# Reshaping a nanobody against RraB

Our target is the bacterial ribonuclease E inhibitor RraB: MQTAAADTDLLETLDGQGDDFSVPRDVDFLMRAPSHEKATVAAGFINDHQYGVATTQKLNGEHTVSVTIHMAIQQHVVLSVSGFMECVASLFGLDYDGWGCTAQKHQP

Our starting nanobody, numbered sequentially along its chain, is: QVQLVESGGGLVQPRGSLRLSCAASGFIGTFYFMSWYRQAPGKEREMVSTIRTKDGSANYSDSVKGRFTISRDNAKNTVYLHMNSLKPEDTAVYYCNAEWADLDPWGQGTQVTVSS

The predicted pose of the binder on its target:
Amino acid sequence: MQTAAADTDLLETLDGQGDDFSVPRDVDFLMRAPSHEKATVAAGFINDHQYGVATTQKLNGEHTVSVTIHMAIQQHVVLSVSGFMECVASLFGLDYDGWGCTAQKHQP
Amino acid sequence: QVQLVESGGGLVQPRGSLRLSCAASGFIGTFYFMSWYRQAPGKEREMVSTIRTKDGSANYSDSVKGRFTISRDNAKNTVYLHMNSLKPEDTAVYYCNAEWADLDPWGQGTQVTVSS
């Protein structure tokens, strides 16, 4: 699965930057929607089932759903959640764009 | 704290070339869009080019089409602006911007000066 390979590459990059994967942080999972209506439906599904906090917004003229989960980014956890979000996007006719968050550096 | 750092600016003669780089740090992931803007003295900041990082699709302002090329290296969280056939009108401070969810950080800018 291309998403899993991309997520693994991202985790390898983070390890090189000294990030502590066990520190929970807000992780955003981003989906593109062809319309505001489809974005709203997908966001509603996520919020109704408490899979995360979903918001809709327009980024650079495109409708998006951003799902935020406060979580650690250990490999097996983030890959599972990312795979779930890809499936949700597909079910609602959205394109899944992956996940991102601010790095959590080790403190001296 | 997510940071964007531009580099590659400088003084160049007309019809010359420069390559700008913008490296992101402190962000885990691939931004949704990365863009170059510029601002000449006394003028409003204007979009130069934007790239959707996932698929590499790019847009350009009319003033730079055919002369500038935006590209990205997702593994390095870096975007480039290859500037060719430079004109005195291209003189400006060039800013990098990125977008992801509620994040839309800006770089501090790099000066490009094309001698007249």

Every structure and outcome here reflects how a prediction model sees the interface, and none is a laboratory measurement.

## 1. Gly29Asp, Tyr32Met and Lys54Pro

We begin with Gly29Asp and Tyr32Met in the nanobody's CDR1 loop and Lys54Pro in CDR2, and the result is a large predicted loss. Originally, Tyr32 rests against the target's Leu30, Leu59, Thr64 and Asp97 and hydrogen-bonds to its Glu62, while Lys54 forms a salt bridge with that same Asp97. Methionine lacks the hydroxyl and proline lacks the charge. The model cannot place this variant reliably, and we cannot single out a cause. The starting sequence remains our working design.

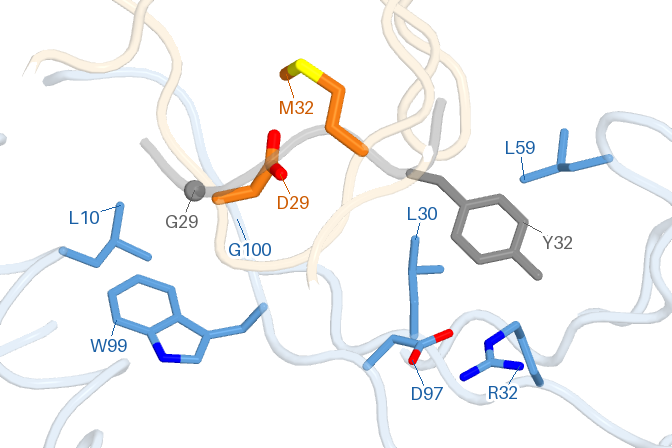
Tyr32Met and Gly29Asp near the target's Leu30, Leu59 and Trp99, with old side chains in gray, new ones in orange and target residues in blue. These views use one predicted model apiece and draw its polar contacts as dashes; the text follows the consensus of the predictions, so the two can differ.

## 2. Ile28Ser and Glu99Phe

Next, Ile28Ser in CDR1 with Glu99Phe in CDR3 is predicted to be very damaging. Ile28 nestles among the target's Leu10, Leu14, Trp99, Cys101 and Ala103, whereas Glu99 only grazes the surface. No dependable complex emerges. A small polar serine plausibly leaves that hydrophobic patch uncovered, although the phenylalanine may contribute too.

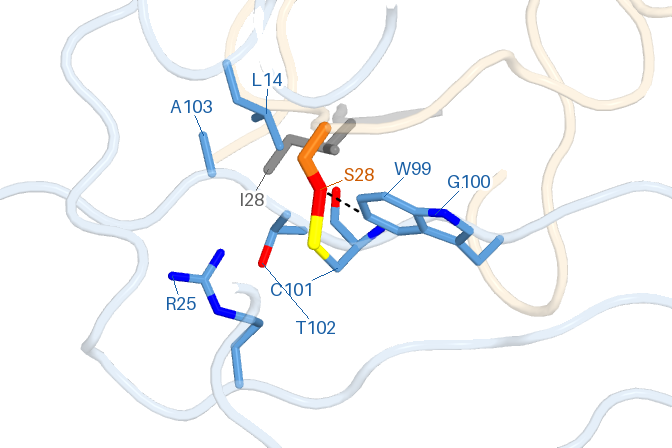
Ile28Ser beside the target's Leu14, Trp99, Cys101 and Ala103.

## 3. Tyr32Asn, Trp100Ser and Asp102Tyr

Combining Tyr32Asn with the CDR3 replacements Trp100Ser and Asp102Tyr is predicted to destabilize the complex severely. The nanobody's Trp100 lies across the target's strands, over Asp28, Leu30 and Gly98 through Gly100, and Tyr32 also leans on Leu30. Both rings give way to small polar groups, and the binding arrangement becomes uncertain. Lost packing is a reasonable suspect.

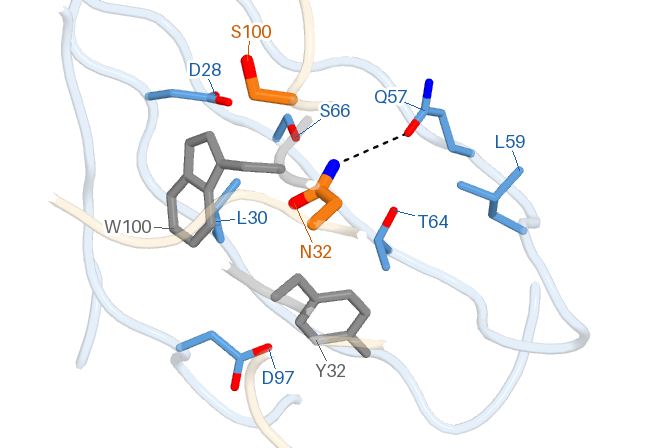
Tyr32Asn and Trp100Ser with the target's Asp28, Leu30, Leu59 and Asp97.

## 4. Arg52Glu, Glu99Asp and Ala101Ser

With Arg52Glu in CDR2 and Glu99Asp and Ala101Ser in CDR3, the nanobody is less likely to bind, by the model. Its Arg52 pairs with the target's Glu62 but also sits near the target's positive Arg32, so reversing the charge may just exchange one repulsion for another. Ala101, which touches the target's Asp28, also becomes more polar. Without a trustworthy structure, we cannot separate these effects.

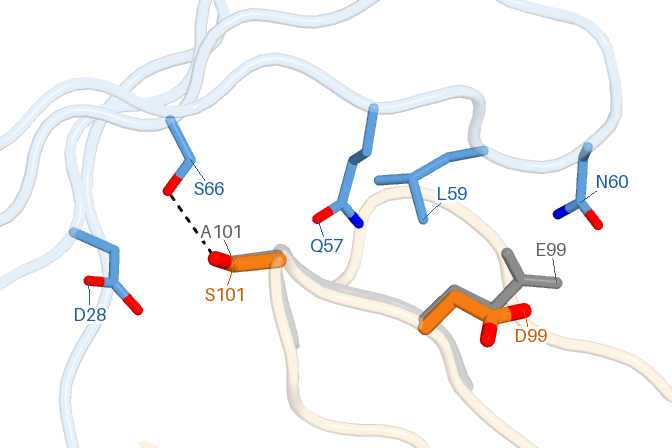
Ala101Ser and Glu99Asp near the target's Asp28, Gln57, Leu59 and Asn60.

## 5. Lys54Tyr

A single CDR2 replacement, Lys54Tyr, is predicted to be harmful. The lysine hydrogen-bonds to the backbone of the target's Tyr96 and pairs with its Asp97. Tyrosine is bulkier and uncharged, which may matter when nothing else changes, but the model offers no firm placement to check that against.

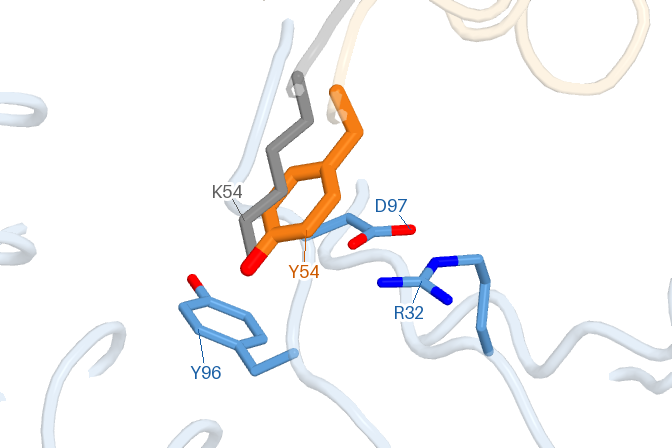
Lys54Tyr beside the target's Arg32, Tyr96 and Asp97.

## 6. Phe27Trp

Back in CDR1, Phe27Trp is predicted to be tolerated, with no real change. Phenylalanine covers the target's Gly100 and Cys101, and the larger tryptophan also reaches Thr102. Meanwhile, the nanobody's Ala101 loses its packing against the target's Asp28, so the changes may offset each other. We keep the working design as it is.

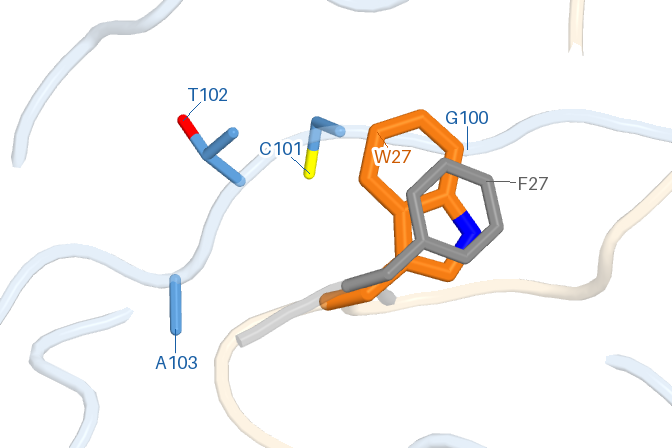
Phe27Trp alongside the target's Gly100, Cys101 and Thr102.

## 7. Lys54Phe and Asp102Lys

Lys54Phe together with Asp102Lys is predicted to be harmless but no improvement, and is not carried forward. Phe54 still touches the target's Asp97 but gives up the salt bridge and hydrogen bond, while Lys102 merely brushes the target's Thr68. So the charge at position 54 is dispensable in this setting. Perhaps Lys102 compensates, though the contacts do not explain why this pair fares better than Lys54Tyr.

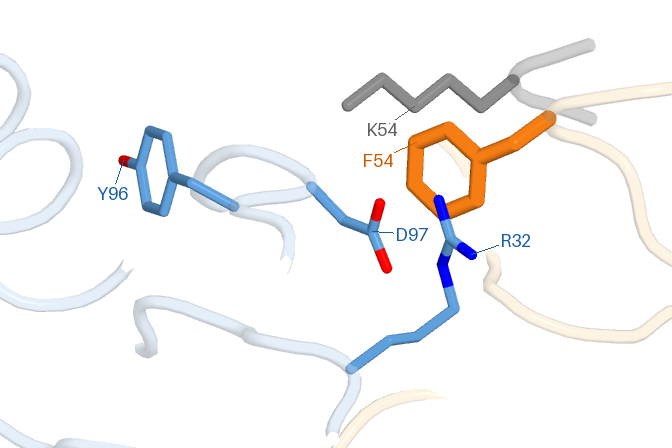
Lys54Phe with the target's Arg32, Tyr96 and Asp97.

## 8. Trp100Phe and Asp102Lys

Now Asp102Lys comes with Trp100Phe, and we have a predicted gain. The smaller ring keeps most of the old footprint, covering the target's Asp28, Leu30, Trp99 and Gly100. Where Asp102 hardly reached the target, Lys102 forms a salt bridge with its Asp28. The smaller neighbor may let the lysine get there, but the credit belongs to the pair. This variant becomes the working design.

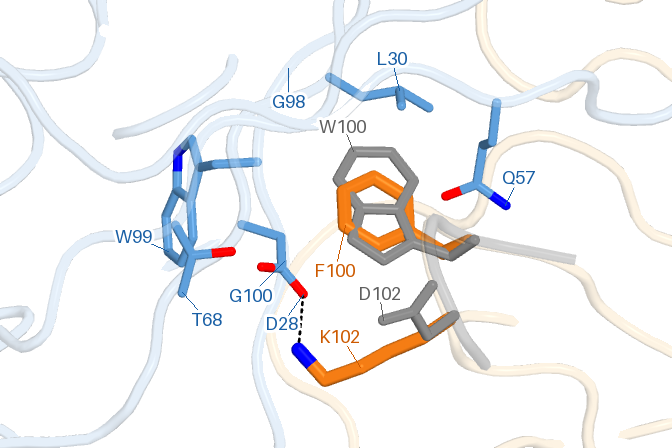
Trp100Phe and Asp102Lys near the target's Asp28, Leu30, Thr68 and Trp99.

## 9. Gly26Glu

Gly26Glu, at the start of CDR1, brings a large predicted loss. The backbone hydrogen bond to the target's Ala103 survives, and glutamate even adds a salt bridge to its Lys105. However, the nanobody's Lys102 loses its own bridge to the target's Asp28. Glycine may permit a loop shape that other residues strain. Notice that a new salt bridge need not improve a design.

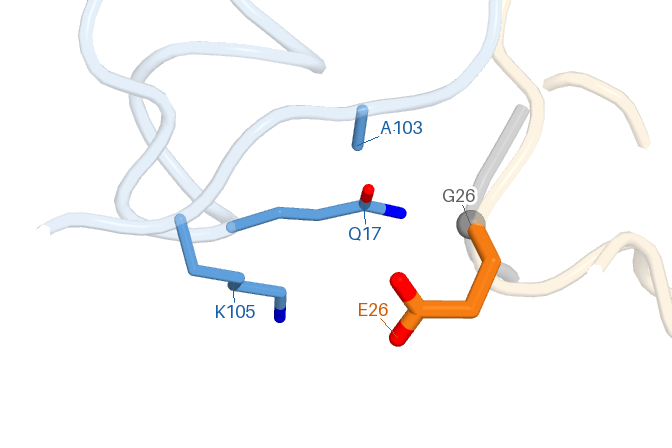
Gly26Glu with the target's Gln17, Ala103 and Lys105.

## 10. Phe27Ile

One position along, Phe27Ile makes the nanobody far less likely to bind, by the model. The ring lay against the target's Gly100 and Cys101, but isoleucine only skims this stretch. The nanobody shifts, and although its Thr30 gains contacts, its Ile28 stops packing against the target's Trp99, Cys101 and Ala103. Since tryptophan is tolerated here, a flat aromatic face seems to be what matters.

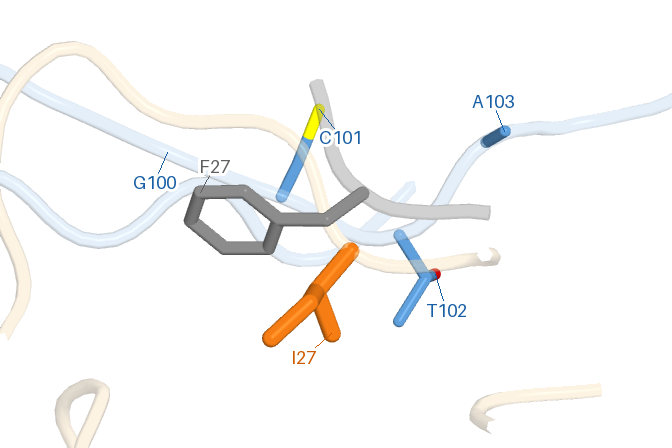
Phe27Ile beside the target's Gly100, Cys101 and Thr102.

## 11. Gly29Arg, Tyr32His and Phe33Tyr

The CDR1 combination Gly29Arg, Tyr32His and Phe33Tyr is predicted to be very harmful. Gly29 sits close to the target's Leu10, Leu14 and Trp99, where a long charged arginine may fit poorly. Histidine may not reproduce Tyr32's bond to the target's Glu62, and Phe33, which rests on the target's Asn60, acquires a hydroxyl. These remain possibilities, because the model settles on no convincing complex.

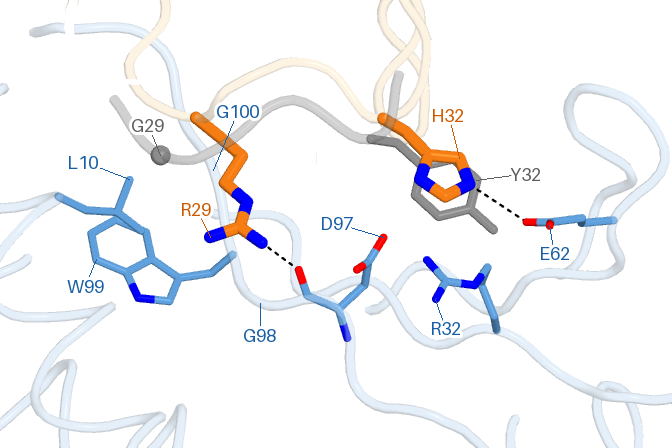
Tyr32His and Gly29Arg near the target's Leu10, Glu62, Asp97 and Trp99.

## 12. Ile28Met

Ile28Met on its own is predicted to destabilize the complex. In the working design, Ile28 contacts the target's Leu14, Asp19, Ile73, Trp99, Cys101 and Ala103. Methionine keeps the backbone hydrogen bond to Cys101 but loses touch with Asp19, Ile73 and Trp99. Being hydrophobic is apparently not enough, and the branched shape of isoleucine seems to fill this site better.

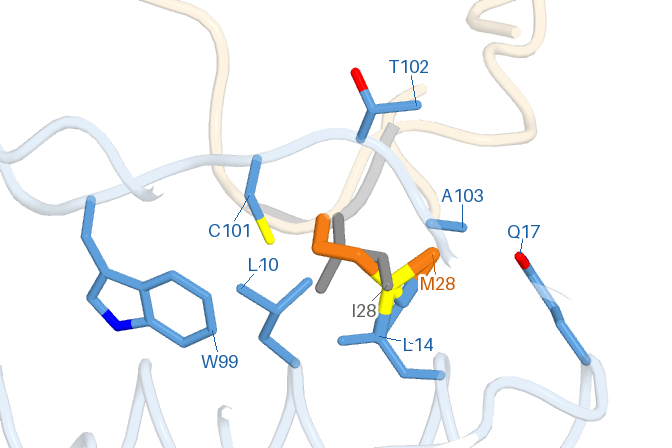
Ile28Met among the target's Leu14, Trp99, Cys101 and Ala103.

## 13. Phe27Trp, Met34Arg and Glu99Met

Phe27Trp returns with Met34Arg in CDR1 and Glu99Met in CDR3, and the set is predicted to be advantageous. Trp27 again extends to the target's Thr102, and Met99 lays a nonpolar chain on the target's Leu59, which glutamate scarcely reached. Position 34 has no consistent target contact before or after, and Lys102's salt bridge drops out. Phe27Trp alone made no difference earlier, so its companions or the changed CDR3 probably matter. All three enter the working design.

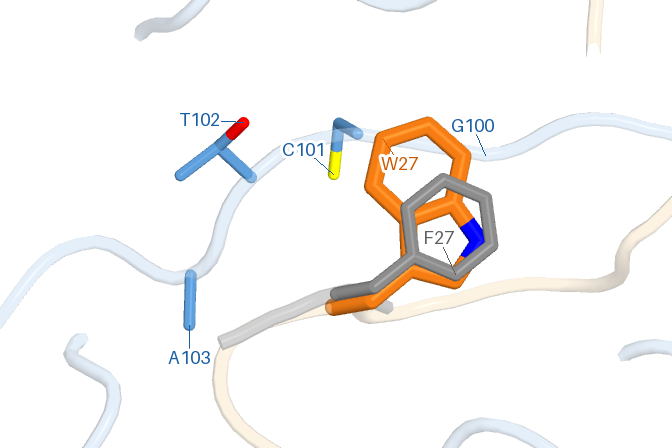
Phe27Trp with the target's Gly100, Cys101, Thr102 and Ala103.

## 14. Leu103Ile

Leu103Ile in CDR3 is predicted to be helpful. Neither side chain makes lasting contact with the target. Next door, though, Lys102 regains its salt bridge with the target's Asp28, packs against that residue and hydrogen-bonds to the target's Thr68. We can infer an indirect effect, in which isoleucine, branching closer to the backbone, helps orient the lysine. We carry this replacement forward.

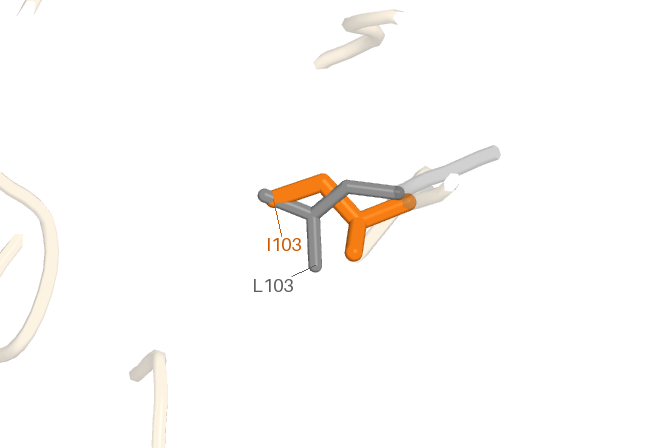
Leu103Ile, with no target residue near enough to be drawn.

## 15. Gly26Ser, Ile28Leu and Lys102Leu

For Gly26Ser, Ile28Leu and Lys102Leu together, we see a large predicted loss. Leucine at 102 cannot make lysine's polar bonds to the target's Asp28 and Thr68. The other replacements alter the segment whose backbone pairs with the target's Cys101 and Ala103. The model finds no reliable arrangement, and either loop could be responsible.

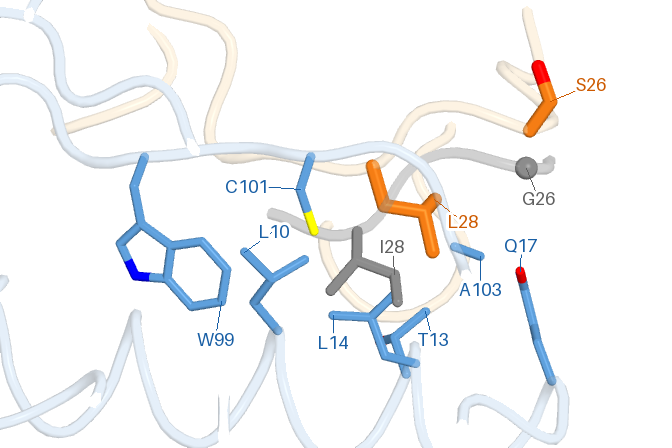
Ile28Leu and Gly26Ser near the target's Leu14, Trp99, Cys101 and Ala103.

## 16. Gly26Ala and Ala101Asp

Gly26Ala with Ala101Asp is predicted to be severely damaging. Position 26 loses its backbone hydrogen bond to the target's Ala103, and neighboring Trp27 and Ile28 shed some packing. Asp101 gains a hydrogen bond to the target's Ser66, but puts a negative charge beside the target's Asp28, where alanine used to rest. Both a loosened CDR1 and charge repulsion are plausible causes.

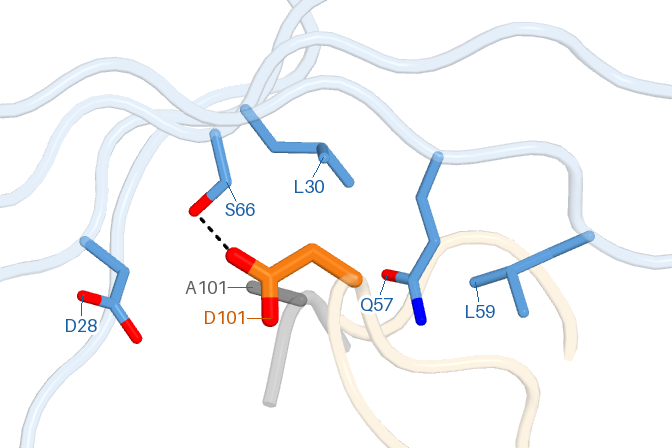
Ala101Asp beside the target's Asp28, Leu30 and Ser66.

## 17. Tyr32Asn and Arg52Tyr

A variant carrying Tyr32Asn and Arg52Tyr is much less likely to bind, by the model. Asn32 holds none of the old tyrosine's contacts. Tyr52 gives up the salt bridge to the target's Glu62 and settles against its Leu30, Arg32 and Asp97, hydrogen-bonding to the last. The nanobody moves and CDR1 repacks, suggesting that a ring supplied from CDR2 is a poor substitute for Tyr32.

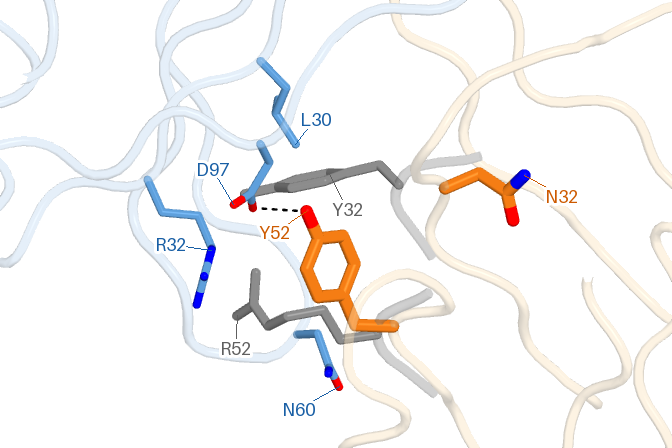
Arg52Tyr and Tyr32Asn, with the old nanobody overlaid on the new pose, near the target's Leu30, Arg32, Asn60 and Asp97.

## 18. Ile28Pro

Ile28Pro is predicted to destabilize the complex greatly. Isoleucine provides both hydrophobic packing and a backbone hydrogen bond with the target's Cys101. Proline has no amide hydrogen and restricts the backbone, so it could disrupt both, although no credible structure emerges to confirm this. The working design stays unchanged.

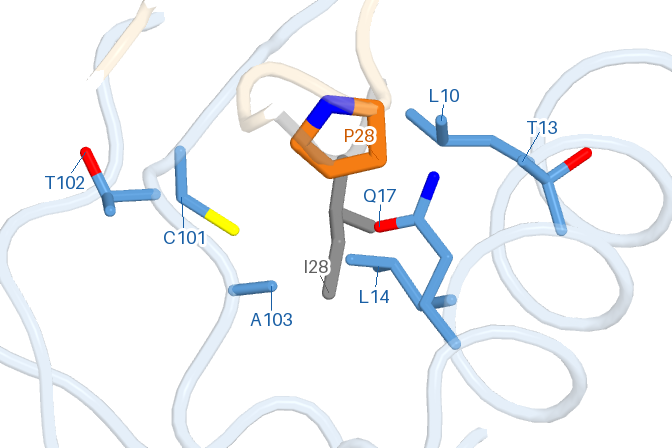
Ile28Pro near the target's Leu10, Leu14, Cys101 and Ala103.

## What RraB wants from a binder

The best design overall is variant 14, a large predicted gain over the start. It carries Phe27Trp, Met34Arg, Glu99Met, Trp100Phe, Asp102Lys and Leu103Ile.

Its sequence is: QVQLVESGGGLVQPRGSLRLSCAASGWIGTFYFRSWYRQAPGKEREMVSTIRTKDGSANYSDSVKGRFTISRDNAKNTVYLHMNSLKPEDTAVYYCNAMFAKIDPWGQGTQVTVSS

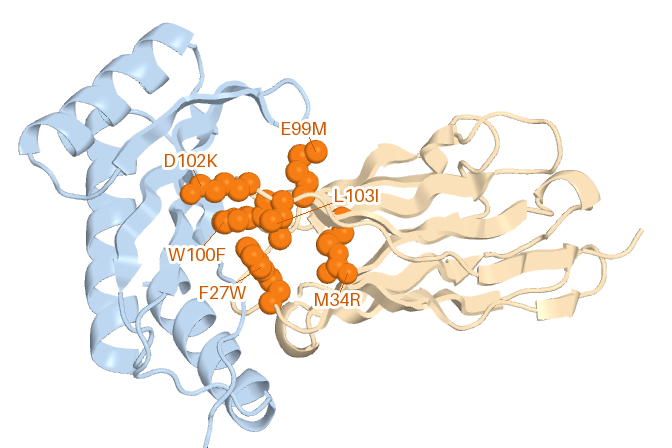
The whole final complex, with the target in pale blue, the nanobody in pale orange and side chains that differ from the start as orange spheres.

In CDR1, the predictions favor backbone pairing with the target's Trp99, Cys101 and Ala103, made by the nanobody's Thr30, Ile28 and Gly26. They prefer glycine at 26, an aromatic ring at 27 and isoleucine at 28, which fills the patch around the target's Leu14 and Trp99. They also favor keeping Tyr32 and Arg52, which both engage the target's Glu62, though neither was replaced alone.

In CDR3, the favored combination is nonpolar methionine at 99 against the target's Leu59, phenylalanine at 100 across its strands, alanine at 101 and lysine at 102 facing its Asp28. Isoleucine at 103 appears to support that lysine without touching the target.

The predictions argue against adding a side chain at 26, removing the ring at 27, putting proline or methionine at 28, or introducing tyrosine alone at 54. Less directly, since the evidence comes from combined replacements, they discourage charged residues at 29, small polar residues at 32 and 100, and an acid at 101 beside the target's Asp28.